Antibody mutations against a bacterial family 2 glycosyltransferase

This site on a bacterial glycosyltransferase family 2 protein mixes acidic and basic side chains with small hydrophobic patches, across helices, strands and loops. An antibody Fv must match those charges and cover the patches without burying polar groups unpaired. The structures and binding effects below, however plausible, are computed rather than measured.

Target: MKENTLVSIIVPVYNAERFLSRCIESILYQTYTNFELLLVDDGSTDESGRICDEYSLKDARIKVYHKPNGGVSSARNYGLLKIGGGI

Starting Fv: VH: QVQLVESGGGVVQPGRSLRLSCAASGFTFSDDLMHWVRQAPGKGLEWVALITSSGYLKYYSDSVKGRFTISRDNSKNTLYLQLKSLRPDDTAVYYCVGSDPRGYRHALTHWGQGTLVTVSS VL: DIQMTQSPSSLSASIGDRVTITCRASRHVGNALNWYQHKPGRAPKLLIYEASKLEAGVPSRFSGSGSGTDFTFTISSLQPEDFATYYCQQLWNGKLAFGGGTKVDIK

Co-folded model of the target and the binder:
Amino acid sequence: MKENTLVSIIVPVYNAERFLSRCIESILYQTYTNFELLLVDDGSTDESGRICDEYSLKDARIKVYHKPNGGVSSARNYGLLKIGGGI
Amino acid sequence: QVQLVESGGGVVQPGRSLRLSCAASGFTFSDDLMHWVRQAPGKGLEWVALITSSGYLKYYSDSVKGRFTISRDNSKNTLYLQLKSLRPDDTAVYYCVGSDPRGYRHALTHWGQGTLVTVSS
Amino acid sequence: DIQMTQSPSSLSASIGDRVTITCRASRHVGNALNWYQHKPGRAPKLLIYEASKLEAGVPSRFSGSGSGTDFTFTISSLQPEDFATYYCQQLWNGKLAFGGGTKVDIK
Repeated sequence: MKENTLVSIIVPVYNAERFLSRCIESILYQTYTNFELLLVDDGSTDESGRICDEYSLKDARIKVYHKPNGGVSSARNYGLLKIGGGI
Repeated sequence: QVQLVESGGGVVQPGRSLRLSCAASGFTFSDDLMHWVRQAPGKGLEWVALITSSGYLKYYSDSVKGRFTISRDNSKNTLYLQLKSLRPDDTAVYYCVGSDPRGYRHALTHWGQGTLVTVSS
Repeated sequence: DIQMTQSPSSLSASIGDRVTITCRASRHVGNALNWYQHKPGRAPKLLIYEASKLEAGVPSRFSGSGSGTDFTFTISSLQPEDFATYYCQQLWNGKLAFGGGTKVDIK
């Protein structure tokens, strides 16, 4: 595996408006920087979806997918279908 | 069939204003991030502004910030750009552009044919 | 702001040649780098998204590679319709940026 291999990180999101920003930023400021971050909004009804969209406009490594609510396994599987990394 | 049609371009004097419109069809306009991109004669592509699908967030290039205003009317499938305090270096073809909302928000997937704005005395 | 360095700014090539264009971002963008073709009198056209994925209807002679900061765009065998200007593009902090463009001319 190359040292500069793209890493795909999948984060399921559901009604997490209170802590989502801290979660995203903790990932953004990791020492390994060659990654994509897939935020899978599982049909949130709070501000979570809007927060995801805002971050995607701040950092190109962030990709946002919105889907109807189906639970964490559904959201994780959805993200796996969208990955573009070498892992 | 996706279609974006710009209008409102023309020849204007420096300091004047124009309003560009972009009529969208063939896709769910209200789902897309929308952009304006311009190209001055003999120059490369320059991003001008973007607006999110809801219209809540708007971003501008430094060259137009404070002078241009992007807006949208989702009920009419129409994107707008209000150009104020125009300068000769705003002369360009202005493209209406849509982004795929389903994970490629950074890719500019739908382009109009452009409308020419010429700012000269 | 992120600076995009696209090279070369222009090149001359013959039909059948392999053409390579590079783009360097001043910060890591993962695979979030796209390539466009622009012909005079026409709208720009998306060719490659997410660094390496071919947009629907784009011929397979076009390809892209790279991640992080260094990206390559290749035309494996140049065709008459490929003489155009090519741009890379990315986004940072709500602002999109294009590379300076690479004009591909007939030799």

Numbering is sequential along each chain. Antibody residues are marked VH or VL, and unmarked residues are the target's. Each candidate is made from the best design so far and compared with it.

1. Q: With L to Y at VH position 50 and G to D at VL position 30, is the candidate predicted to bind more strongly than the starting design? A: No, far more weakly. VH L50 (CDR-H2) grazes L57, while VL G30 (CDR-L1) lies near L6, N34, F35 and R61. The candidate has no reliable pose, so crowding by the larger side chains is only a guess.

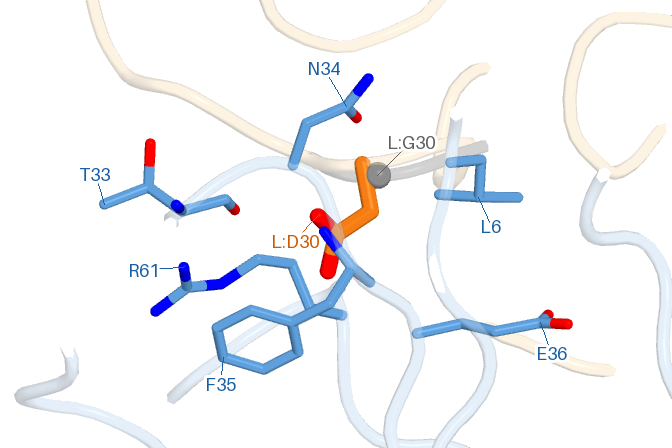
VL G to D at position 30, overlaid on the earlier pose near L6, N34, F35 and R61, with old side chains gray, new ones orange and target residues blue. Throughout, dashed lines are the polar contacts of just the one model drawn; a bond that most other predictions lack is treated as absent in the text.

2. Q: True or false: L to T at VH position 50 with V to T at VL position 29 loosens predicted binding. A: True. VH L50 brushes L57, and VL V29 (CDR-L1) brushes A60 and R61. Threonine may be too polar for these spots, but the modelled arrangement is too uncertain to tell.

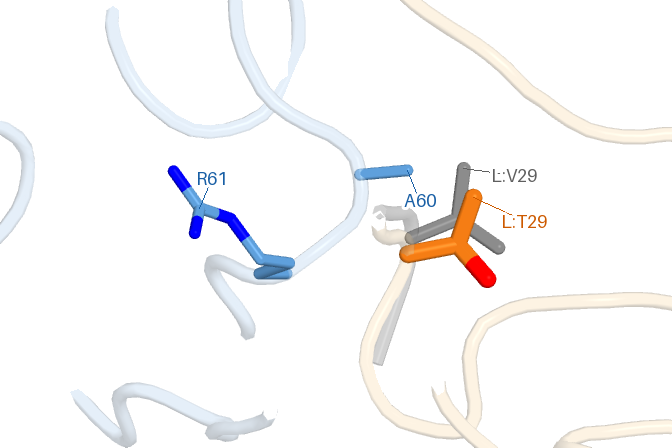
VL V to T at position 29, beside A60 and R61.

3. Q: True or false: a candidate with L to V at VL position 91 and N to Q at VL position 93 would outperform the best design so far. A: False, it is predicted to underperform badly. In CDR-L3, VL L91 packs against L57, and VL N93 makes backbone hydrogen bonds with L57 and K58. Valine may fall short of L57, though no dependable pose emerges.

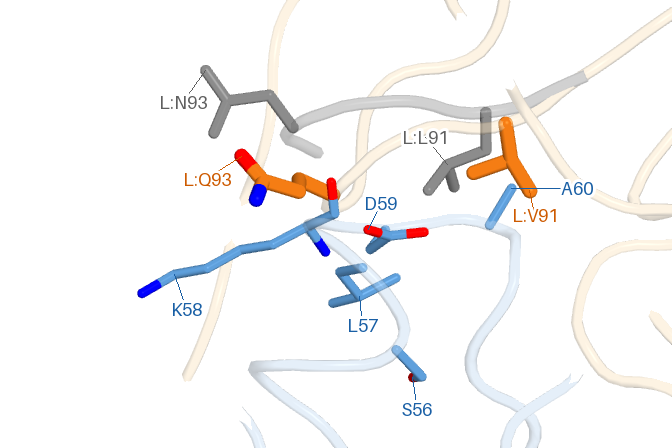
VL L to V at position 91 and N to Q at position 93, overlaid on the earlier pose near L57 and K58.

4. Q: Is predicted binding preserved with V to Q at VL position 29 and A to M at VL position 32? A: No, it is reduced. Both CDR-L1 residues face A60, with VL A32 resting against it. Longer side chains may not fit, but their placement is unresolved.

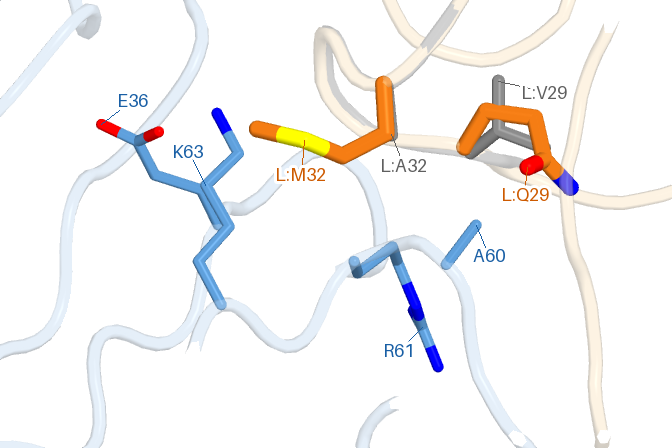
VL V to Q at position 29 and A to M at position 32, overlaid on the earlier pose near A60 and R61.

5. Q: Do S to K at VH position 53 and R to E at VH position 102 strengthen or weaken the modelled complex? A: They strengthen it greatly, and both are carried forward. Neither original residue touches the target consistently. Now VH K53 (CDR-H2) forms a salt bridge with helical D53, and VH E102 (CDR-H3) skims Y65, Y78 and K82. Better charge matching plausibly outweighs VL E50's new closeness to acidic E36, though neither mutation is tested alone.

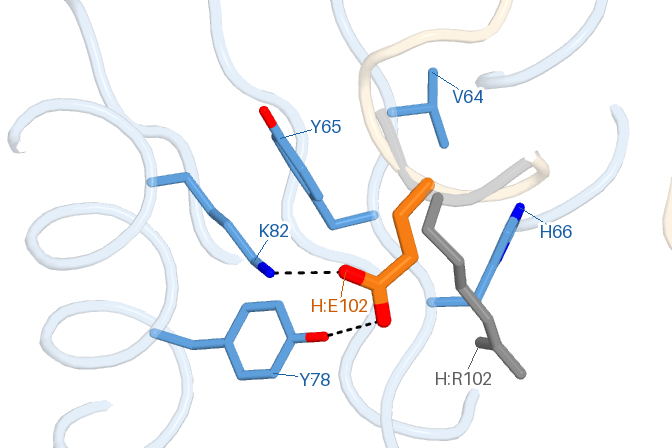
VH R to E at position 102, near Y65, Y78 and K82.

6. Q: With L to G at VH position 33 and T to F at VH position 52, is the candidate a stronger predicted binder? A: No, weaker. Glycine gives up the packing of VH L33 (CDR-H1) against L57. VH F52 (CDR-H2) presses on D53 and L57, where threonine only brushed L57. VH G103 gains a backbone hydrogen bond with V64, but VL N93 loses one with L57. The ring apparently cannot make up for these losses.

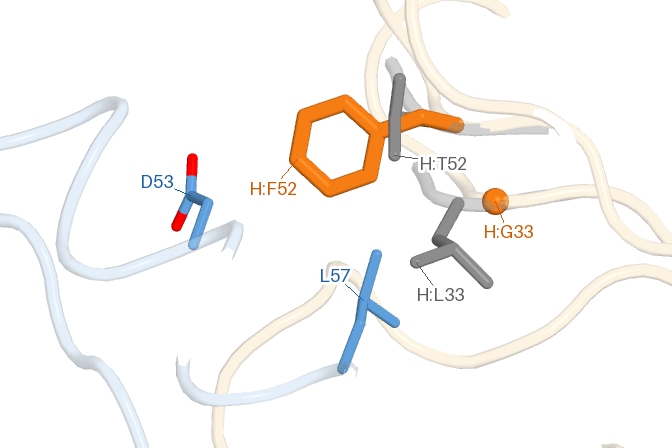
VH L to G at position 33 and T to F at position 52, beside D53 and L57.

7. Q: True or false: V to I at VL position 29 with W to G at VL position 92 loosens predicted binding. A: False, binding is roughly equal, and neither is kept. VL I29 settles against A60, where valine only grazed R61. VL W92 (CDR-L3) lay against D59, whereas glycine just skims L57, K58 and A60. Either the tryptophan contributes little or isoleucine offsets its loss.

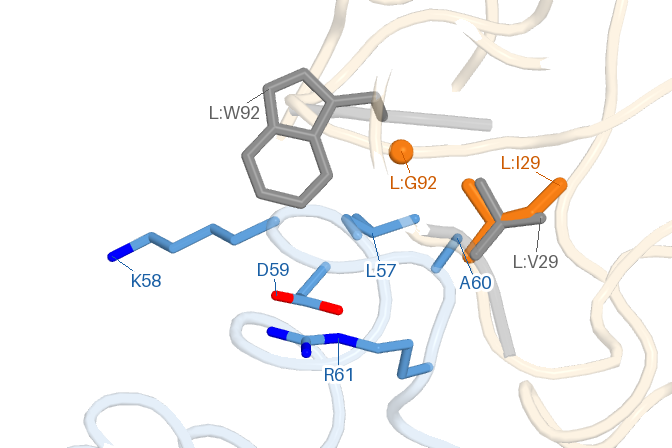
VL V to I at position 29 and W to G at position 92, along L57 to R61.

8. Q: True or false: Y to G at VH position 59 with P to T at VH position 101 would improve on the best design so far. A: False, it is expected to underperform. VH position 59 (CDR-H2) loses a light touch on L57, and VH position 101 (CDR-H3) has no lasting contact either way. VH G103 gains its backbone bond with V64, while VL K53 loses one to the K82 backbone. These contacts explain little, though both mutations could make the loops more flexible.

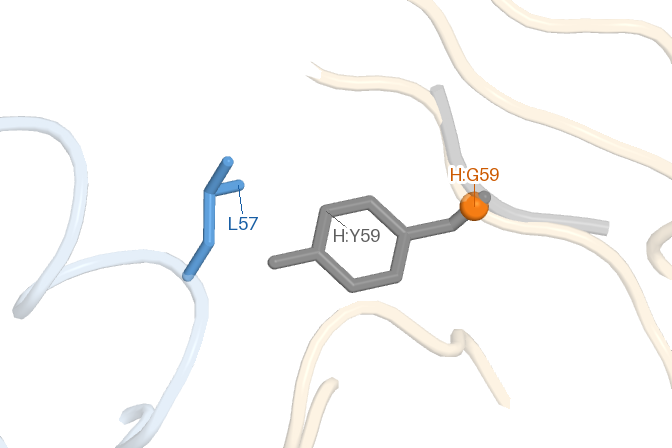
VH Y to G at position 59, near L57.

9. Q: Is predicted binding preserved with G to L at VL position 30 and L to N at VL position 91? A: No, it is sharply reduced, and the pose becomes uncertain. Leucine may crowd the space beside N34 and F35, while polar asparagine is a poor substitute for the leucine covering L57.

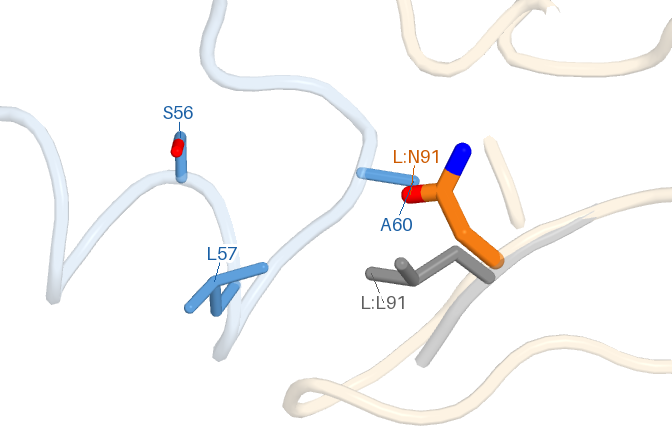
VL L to N at position 91, overlaid on the earlier pose near S56, L57 and A60.

10. Q: Do N to H at VL position 31 and W to E at VL position 92 strengthen or weaken the modelled complex? A: They weaken it greatly. VL N31 (CDR-L1) lies against L6 and hydrogen-bonds to the strand residues E36 and K63. Histidine may miss that geometry, and glutamate could repel D59, which the tryptophan touched. No trustworthy pose confirms either idea.

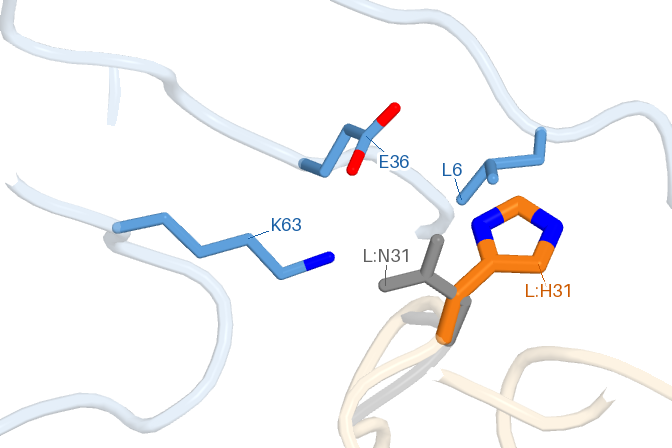
VL N to H at position 31, overlaid on the earlier pose near L6, E36 and K63.

11. Q: With Y to E at VH position 56 and H to E at VH position 106, is the candidate a stronger predicted binder? A: No, equivalent, and neither is kept. VH position 56 (CDR-H2) trades a faint contact with E54 for one with R50. VH position 106 (CDR-H3) loses its hydrogen bond to the S56 backbone and only brushes S56, A60 and I62, suggesting that this bond is dispensable or compensated.

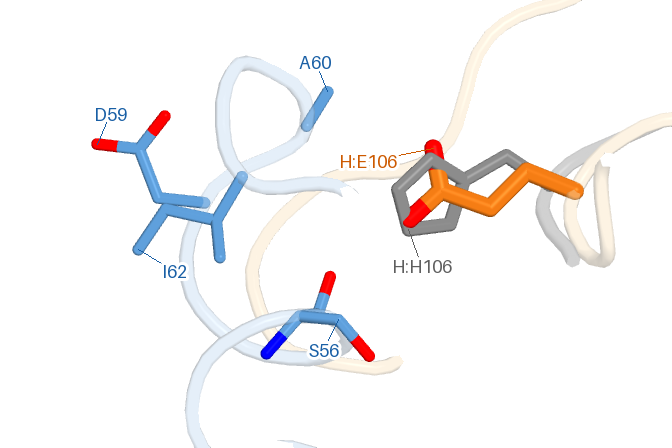
VH H to E at position 106, near S56, A60 and I62.

12. Q: True or false: Y to W at VH position 59 with G to S at VL position 30 loosens predicted binding. A: True, by a wide margin. Both deepen faint contacts: VH W59 packs against L57, and VL S30 bonds to the F35 backbone and leans on R61. VH Y104 also gains contacts with D53 and V64. However, VL H28 loses its packing on T33, VL S67 its packing on L6, and VL G68 its backbone bond to N34. Even serine may push VL off these target loops.

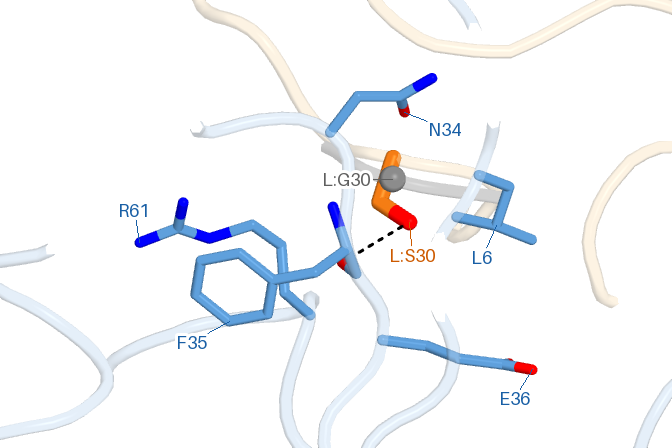
VL G to S at position 30, near L6, N34, F35 and R61.

13. Q: True or false: Y to R at VH position 56 with W to N at VL position 92 would outperform the best design so far. A: True in the prediction, and both are carried forward. VH R56 turns a faint touch on E54 into a salt bridge and lies against R50 despite their like charges. VL N92 exchanges packing on D59 for packing on A60 and a hydrogen bond to its backbone. VL V29 also closes on A60. Either new polar pairing could account for the gain.

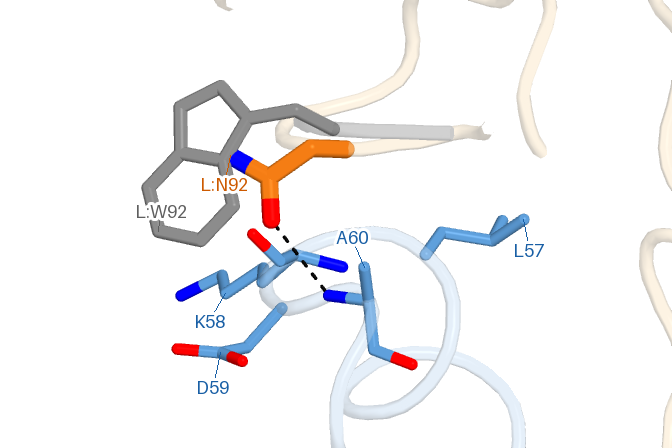
VL W to N at position 92, beside D59 and A60.

14. Q: Is predicted binding preserved with L to F at VH position 57 and R to F at VH position 105? A: No, it is reduced. VH F57 (CDR-H2) rests on E54 as leucine did. VH F105 (CDR-H3) lies along K63, V64 and Y65 but forfeits arginine's salt bridge with D53, and VH L33 comes off L57. Aromatic packing seems not to repay these losses.

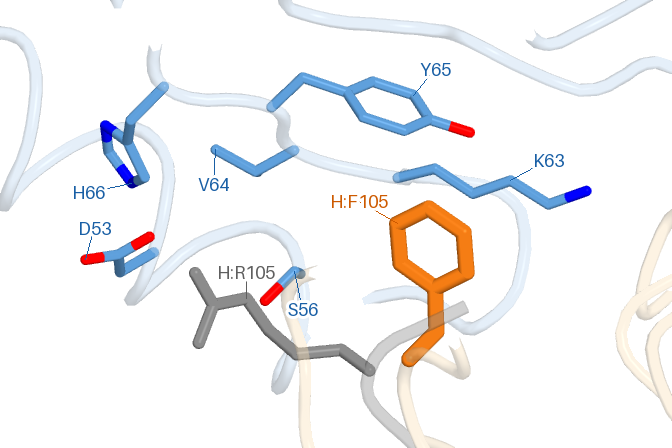
VH R to F at position 105, near D53, K63, V64 and Y65.

15. Q: Do G to E at VH position 103 and K to N at VL position 53 strengthen or weaken the modelled complex? A: They weaken it. VH position 103 (CDR-H3) loses its backbone bond with V64, perhaps because glycine's flexibility permits it. VL position 53 (CDR-L2) shifts its hydrogen bond from the backbone of K82 to that of G85. VL E50 is no longer near E36, but VL N31 also stops bonding to it.

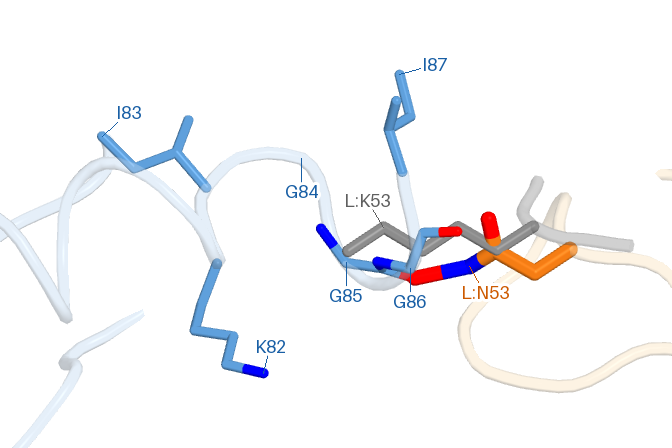
VL K to N at position 53, near K82 and G85.

16. Q: With H to L at VL position 28 and N to R at VL position 92, is the candidate a stronger predicted binder? A: No, far weaker. VL L28 (CDR-L1) still packs against T33 but cannot keep histidine's hydrogen bond. VL R92 leaves A60 and only grazes L57 and K58, and VL V29 loses its A60 packing. The two lost hydrogen bonds are a likely cause.

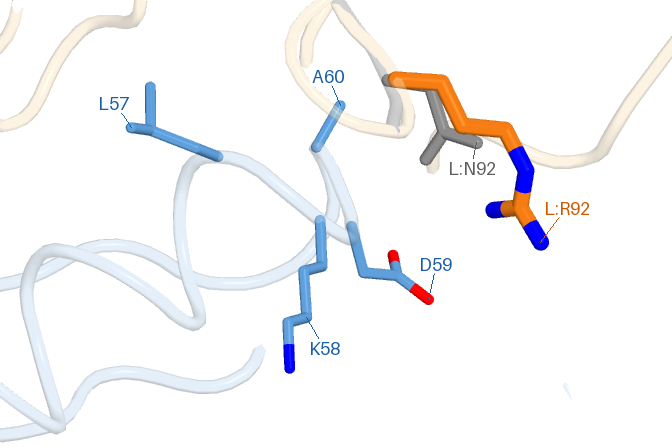
VL N to R at position 92, near L57, K58 and A60.

The best design overall is candidate 13, which keeps the mutations of candidate 5 and so carries VH K53, VH R56, VH E102 and VL N92. It has a confidently modelled interface and is predicted to bind far better than the start.

Final Fv: VH: QVQLVESGGGVVQPGRSLRLSCAASGFTFSDDLMHWVRQAPGKGLEWVALITKSGRLKYYSDSVKGRFTISRDNSKNTLYLQLKSLRPDDTAVYYCVGSDPEGYRHALTHWGQGTLVTVSS VL: DIQMTQSPSSLSASIGDRVTITCRASRHVGNALNWYQHKPGRAPKLLIYEASKLEAGVPSRFSGSGSGTDFTFTISSLQPEDFATYYCQQLNNGKLAFGGGTKVDIK

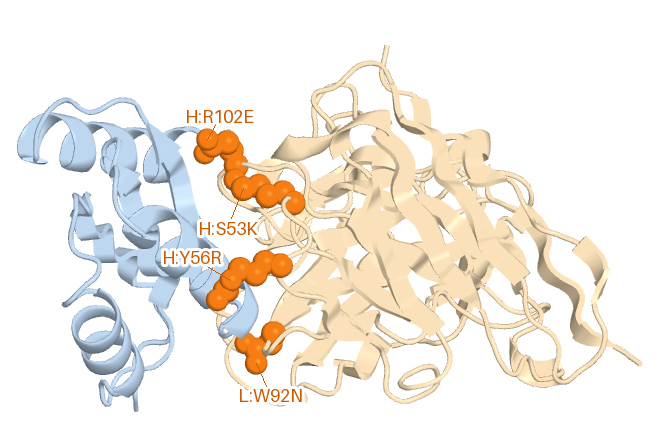
The whole final complex, with the target pale blue, the binder pale orange and side chains that differ from the start as orange spheres.

Because mutations come in pairs, preferences at single positions remain inferences. The predictions favor positive side chains at VH positions 53, 56 and 105, facing the helix's acidic D53 and E54. They favor leucines at VH position 33 and VL position 91 against L57, supported by backbone bonds from VL N93 and VL G94.

Along the target's loops and strands, they favor compact residues and well-placed hydrogen bonds: VL N92 and VL A32 at A60, VL H28 at T33, VL N31 at E36 and K63, and VH G103 at V64. They disfavor any side chain tried at VL position 30, charge at VL position 92, and extra packing that costs established salt bridges or hydrogen bonds.